Client: The target is the cell shape determination protein CcmA from Desulfuribacillus: MFKKAAQRVDKVDTVVGPGTEFEGSIKATGIVRIDGKLKGSIETTGDIIIGDQGEVTADVDASNITIAGKIRGNISVKDKTTILQKGVVEGDIDTKSIVIEEGATFKGKCVMGEERKHSSNNQNNQNNKGGKSKAS

The starting minibinder is: SKFYKVELDGGARIEFEFPNDAKNREEAERLAREAREEHLDFARRLMENQVREQGDTPEARRREQRRLRRMERQIERNYERELREIRRKYQ

In silico complex, binder last:
Amino acid sequence: MFKKAAQRVDKVDTVVGPGTEFEGSIKATGIVRIDGKLKGSIETTGDIIIGDQGEVTADVDASNITIAGKIRGNISVKDKTTILQKGVVEGDIDTKSIVIEEGATFKGKCVMGEERKHSSNNQNNQNNKGGKSKAS
Amino acid sequence: SKFYKVELDGGARIEFEFPNDAKNREEAERLAREAREEHLDFARRLMENQVREQGDTPEARRREQRRLRRMERQIERNYERELREIRRKYQ
Repeated sequence: MFKKAAQRVDKVDTVVGPGTEFEGSIKATGIVRIDGKLKGSIETTGDIIIGDQGEVTADVDASNITIAGKIRGNISVKDKTTILQKGVVEGDIDTKSIVIEEGATFKGKCVMGEERKHSSNNQNNQNNKGGKSKAS
Repeated sequence: SKFYKVELDGGARIEFEFPNDAKNREEAERLAREAREEHLDFARRLMENQVREQGDTPEARRREQRRLRRMERQIERNYERELREIRRKYQ
């Protein structure tokens, strides 16, 4: 073969390029990179990378996410969320840990750590504090 | 909902939410207090993550503690402002 055949270290399964507007759902098992516009949802067992030209309006589920562009929606990440310089996130984040670099913007709620991921209902947070035995 | 800004070094910014759909003043104040606690907890956890990402050195810890204190002051000011608005709204 030719000598230094390029070493393919690219494991990106899906790329939405800068000129692409995609509406729909992506389900993958590797790295999903968004450099264009996406509306809908992204689910991968791997990682999501939103490039600096990426504009995503979606609910996303991944192991890690790195955000250099814009994302709006609910972000569910099993491990680490990183918002890079100029990254803009609007929405709720559920992640094990988060890094917000200088210049990044985050607007919303973030639950970090080992808290329960399904917190949409009164999970016992409320005890009976009382006061009324019935609503009226 | 209502969002208040907290600025970090280098122009990073977090906007924290206070709910605004309570039915009476007592509920509004309680929700604001719970939100304040969530904002402070998040800021503290963020500091821990930042220290760990920098290798958990004494210098990183000192730097991030200063940043945390600045965030905490802003979170407290935002909370005080929200309380004043709640009390004005539900007189």

Consultant: All structures and outcomes here are computed predictions, untested by experiment.

Client: Binder F42, in the first helix, rests against target I98, C110 and M112. Is F42→L worth making?

Consultant: Probably not; binding is predicted to fall. No reliable pose emerges. Leucine may be too small to cover this hydrophobic patch.

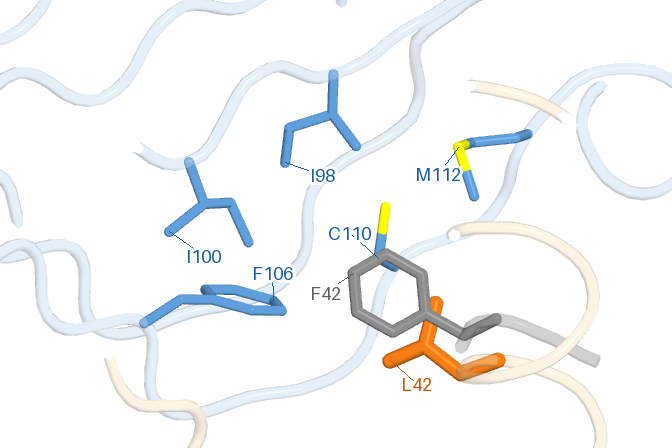
F42→L near target I98, C110 and M112, with the old side chain gray, the new one orange and target residues blue. Here and below, any dashes link polar atoms that lie close in one sampled model; the text goes by what most predictions agree on, which may be fewer bonds.

Client: Binder Q50, in that helix, grazes target V99 and I100, while N78 in the second helix has no steady contact. Would Q50→G with N78→R mature affinity?

Consultant: No, predicted affinity erodes, and the pose is uncertain. Glycine could loosen the helix, but neither mutation can be blamed separately.

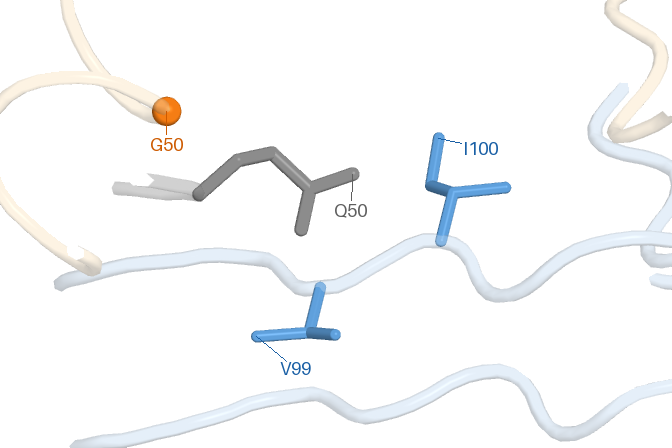
Q50→G beside target V99 and I100.

Client: E53, in the binder's first helix, forms a salt bridge with target K80 and touches V99. Is E53→D beneficial?

Consultant: Yes, the predicted benefit is large, and this variant becomes the template. D53 keeps both contacts, and binder Q50 now settles against V99. The shorter acid may hold the same charge pair while letting the helix sit closer.

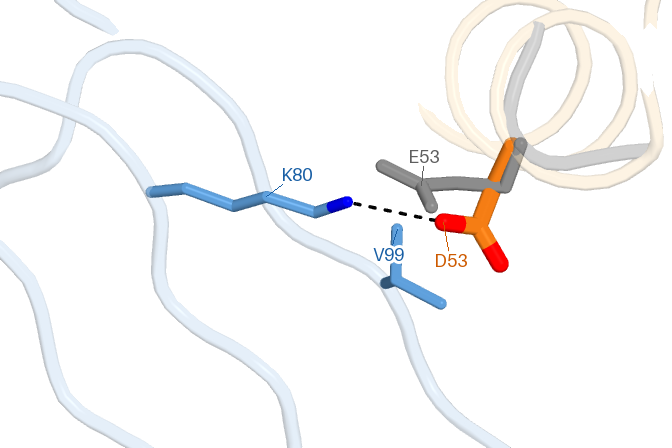
E53→D with target K80 and V99, the old binder overlaid on the new pose.

Client: Binder L46, midway along that helix, lies against target I98 and I100. Does L46→R leave binding unchanged?

Consultant: No, predicted binding goes down. Arginine only brushes those isoleucines and target M112, probably because a charged side chain suits this greasy surface poorly.

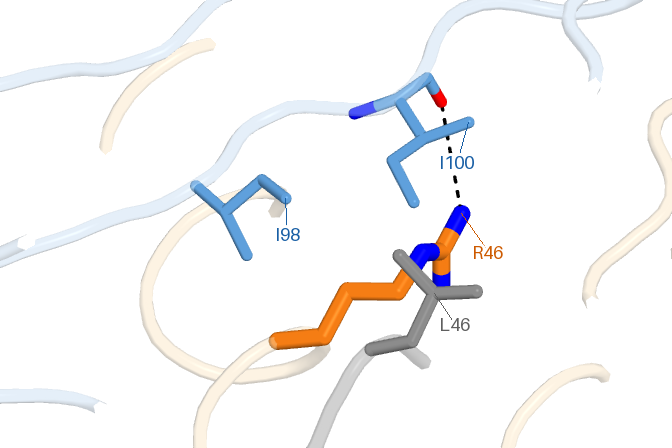
L46→R beside target I98 and I100.

Client: One turn along, binder N49 touches target S97 and hydrogen-bonds to the backbone of I98. If I introduce N49→L, does binding go down?

Consultant: Yes, it is predicted to drop sharply, with no dependable pose. Leucine's side chain cannot hydrogen-bond, which likely leaves that target backbone unsatisfied.

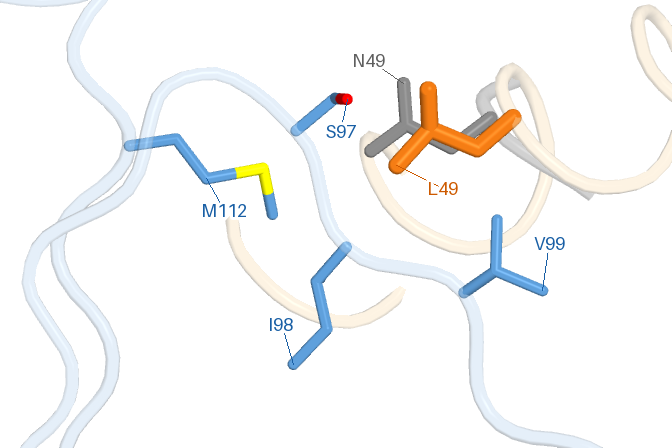
N49→L near target S97 and I98, overlaid on the template's pose.

Client: R67, in the binder's second helix, pairs with target E102. Does R67→E together with N49→L improve or worsen binding?

Consultant: It worsens predicted binding greatly, again without a trustworthy pose. E67 might repel E102, but N49→L is very damaging alone, so the charge reversal's share is unclear.

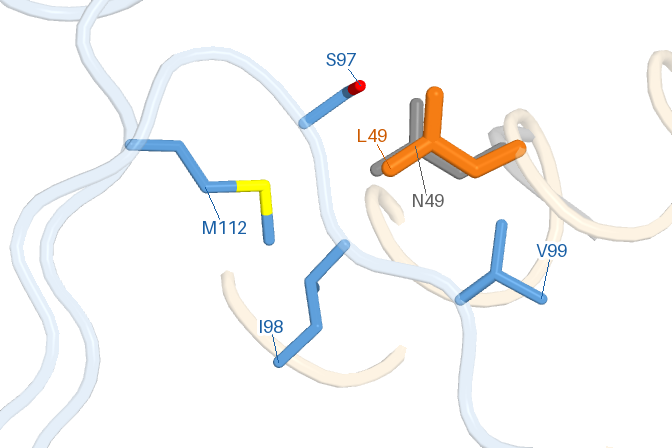
N49→L from the double variant, overlaid on the template's pose near target S97 and I98.

Client: Binder K2, in the first strand, has no steady contact; R13, in the second, makes backbone hydrogen bonds with target A104 and F106. Are K2→S and R13→Y worthwhile together?

Consultant: Probably not; a steep fall in binding is predicted, and the pose is unresolved. Tyrosine could make the same backbone bonds, so the contacts explain little, and either mutation may be responsible.

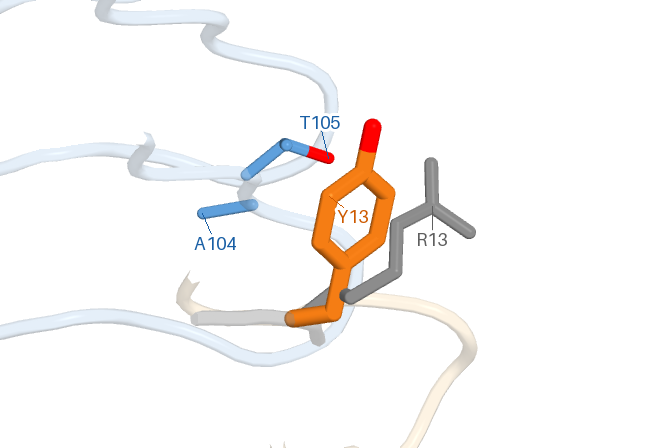
R13→Y near target A104 and T105, overlaid on the template's pose.

Client: Back to binder R67 and its salt bridge with target E102. Would R67→Y count as affinity maturation?

Consultant: No, modelled affinity declines. Tyrosine hardly reaches E102, and although binder R13 gains contact with target T105, binder L46 loses I98. The missing charge or a shifted helix could account for it.

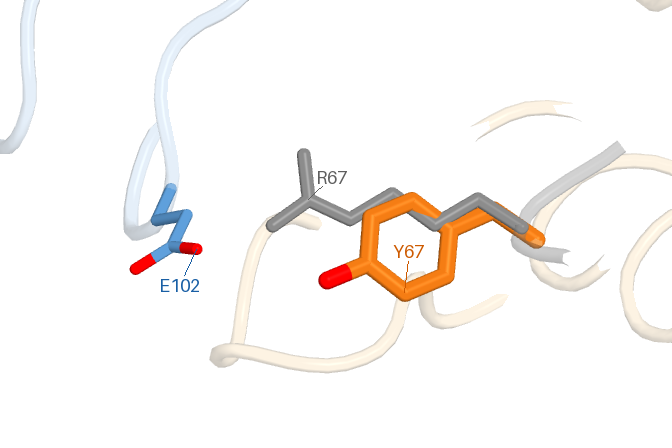
R67→Y beside target E102.

Client: Binder D53 pairs with target K80 and touches V99. Can D53→Q be regarded as beneficial?

Consultant: No, it is predicted to be highly detrimental, leaving no credible pose. Glutamine has glutamate's length without its charge, so this site seems to want an acid, preferably a short one.

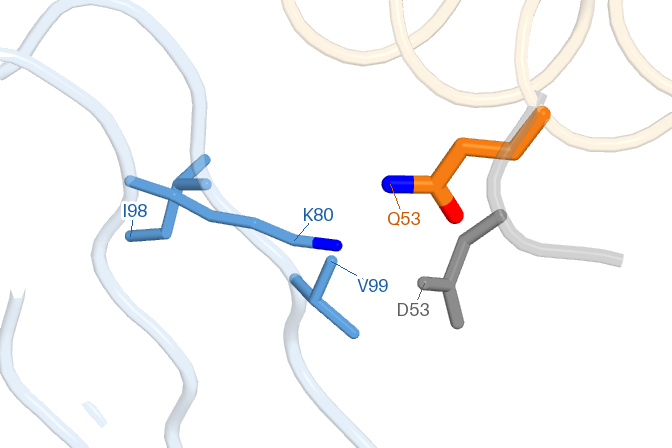
D53→Q near target K80, I98 and V99.

Client: D56, in the loop after the binder's first helix, has no steady target contact. Does D56→S leave binding unchanged?

Consultant: No, predicted binding falls heavily, and no pose is convincing. Contacts don't explain this; the aspartate may support the binder's own turn.

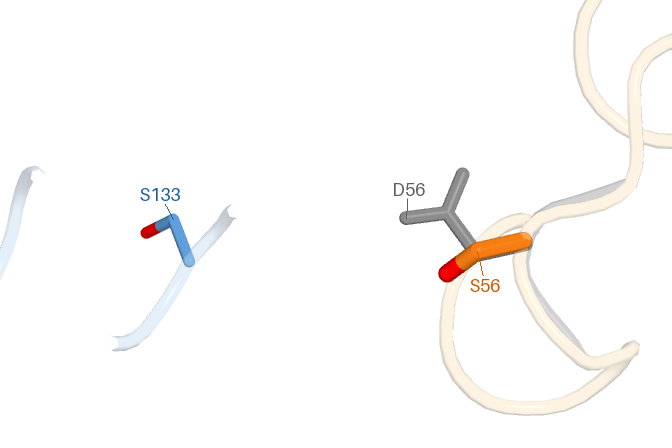
D56→S with target S133, overlaid on the template's pose.

Client: A12, in the binder's second strand, touches target E102. If I make A12→P, does binding drop?

Consultant: No, it is predicted to rise, and this becomes the template. P12 lies against target I100 instead, perhaps adding hydrophobic contact while stiffening the strand's start. The gain comes although binder R67 loses its bridge to E102 and binder E17 approaches the like-charged target D92.

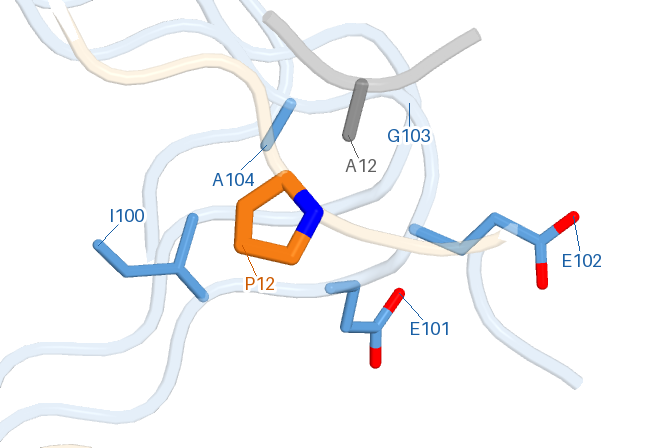
A12→P beside target I100 through A104.

Client: Binder N49 now touches target S97 and I98, still bonding to the I98 backbone. Does N49→D improve or worsen binding?

Consultant: Neither; it looks neutral in the prediction, so the template stays. Aspartate retains the S97 contact and the backbone bond, suggesting that either of these small polar residues can serve.

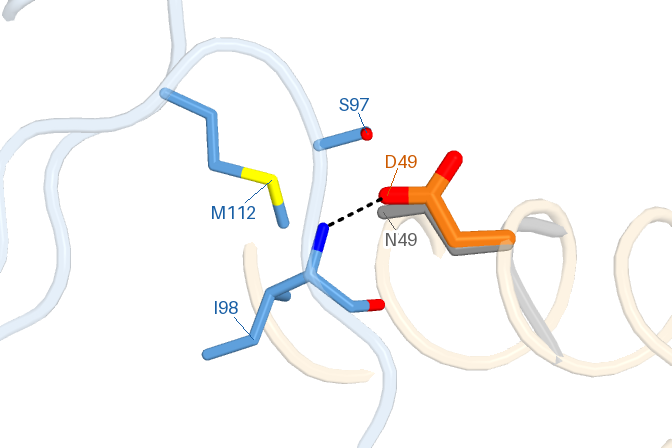
N49→D near target S97 and I98, the old binder overlaid on the new pose.

Client: Binder Q50 now touches target V99 and hydrogen-bonds to the backbone of I100. Is Q50→L worth it?

Consultant: Probably not; a large loss of binding is expected. Leucine still meets V99 but gives up the hydrogen bond, which is the likely cost.

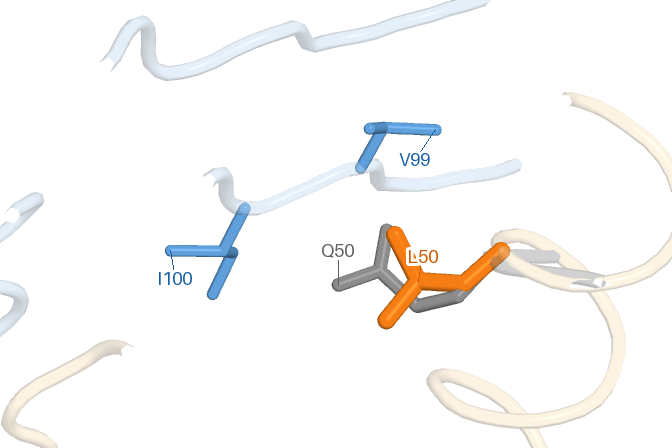
Q50→L by target V99 and I100, the old binder overlaid on the new pose.

Client: Binder L46 sits against target I98 and I100. Would L46→Q mature affinity?

Consultant: No, predicted affinity erodes badly. Glutamine touches I100 and bonds to its backbone but loses I98, and binder E38 loses its salt bridge to target K109. A new hydrogen bond apparently cannot replace leucine's hydrophobic fit.

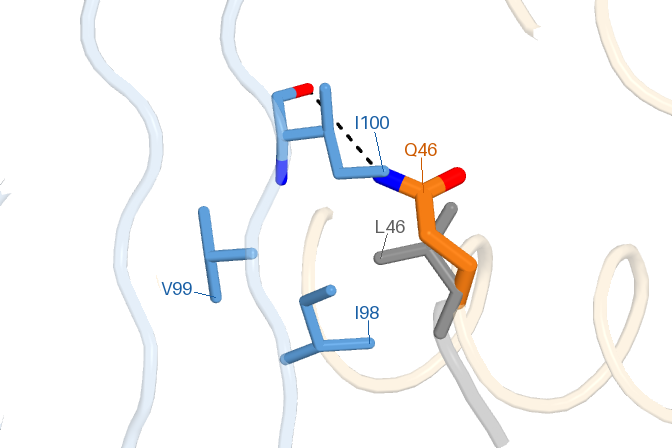
L46→Q beside target I98, V99 and I100.

Client: Binder N49 has its contacts with target S97 and I98, while R67 now has no steady partner. Is N49→D with R67→K beneficial?

Consultant: Yes, a benefit is predicted, and both mutations enter the template. D49 keeps S97 and the I98 backbone bond, K67 makes no steady contact, and binder E17 no longer sits close to target D92. Since N49→D alone is neutral, K67 seems to matter, by itself or with D49, though no direct contact shows how.

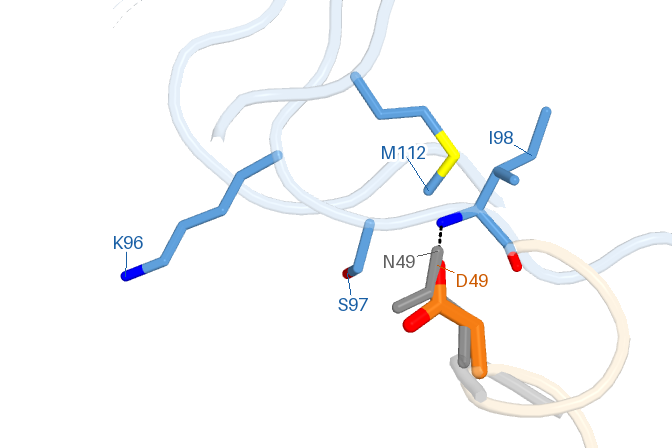
N49→D from the double variant, near target K96, S97 and I98.

Client: Binder R45 touches target M112 and pairs with E114 and E115, and its neighbor L46 covers target I98 and I100. Does R45→K with L46→Y leave binding unchanged?

Consultant: No, computed binding goes far down. K45 keeps M112 but loses both salt bridges; Y46 touches I100 and bonds to its backbone but loses I98. Binder G11 and Q50 also lose hydrogen bonds to target G103 and I100, and binder F42 leaves target F106. Tyrosine's bulk may displace the helix, but the two mutations' effects can't be separated.

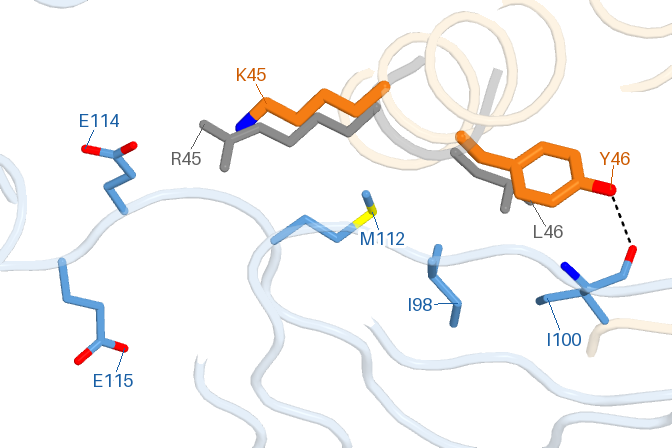
R45→K and L46→Y near target I98, I100, M112, E114 and E115.

Client: Binder F42 now contacts target F106, C110 and M112, and D49 holds S97 and the I98 backbone. With F42→L and D49→T, does binding go down?

Consultant: Yes, a severe drop is predicted. L42 loses M112, and T49 merely skims target I98 and V99, without the backbone bond. Binder Q50 loses its hydrogen bond, and D53 both its contacts. The helix seems to lose its seating, and both mutations may contribute.

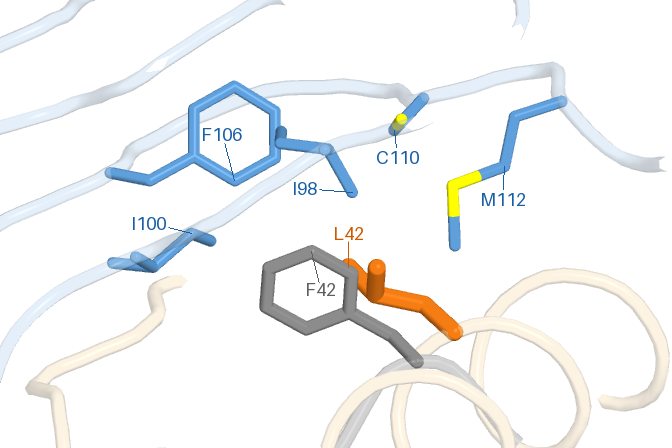
F42→L from the double variant, near target F106, C110 and M112.

Client: Which design is best overall?

Consultant: The one carrying A12→P, N49→D, E53→D and R67→K, which is predicted to bind far better than the start, with a confident interface: SKFYKVELDGGPRIEFEFPNDAKNREEAERLAREAREEHLDFARRLMEDQVRDQGDTPEARRREQRKLRRMERQIERNYERELREIRRKYQ

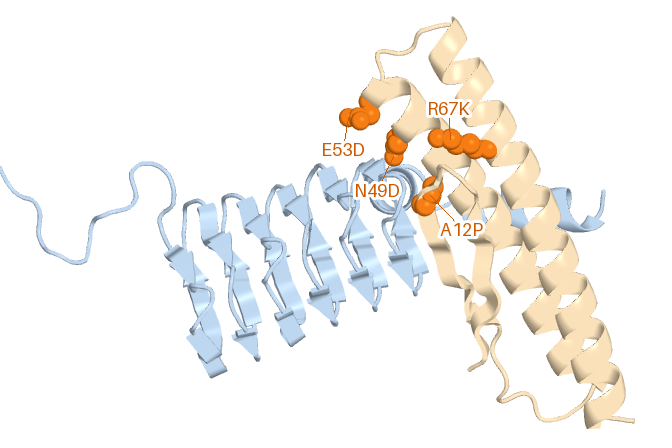
The final complex, with the target pale blue, the binder pale orange and the changed side chains as orange spheres.

Client: What does this target want from a binder?

Consultant: The predictions favor a strand and a helix working together. Binder G11, R13 and E15 pair through their backbones with target G103, A104, F106 and G108, while proline at 12 meets I100.

On the helix, they favor phenylalanine at 42 over target F106, C110 and M112, and leucine at 46 over I98 and I100. Polar side chains should reach the target's exposed backbone: aspartate or asparagine at 49 for I98, and glutamine at 50 for I100. A short acid at 53 for target K80 gives the largest predicted gain. Binder R45 pairs with target E114 and E115, and binder E38 with K109, though neither is varied alone. Lysine at 67 is favored alongside D49.

The predictions argue against shrinking 42, putting polar or charged residues at 46, using leucine at 49 or 50, and removing the charge at 53. Even residues without a steady contact need care, as binder D56 shows.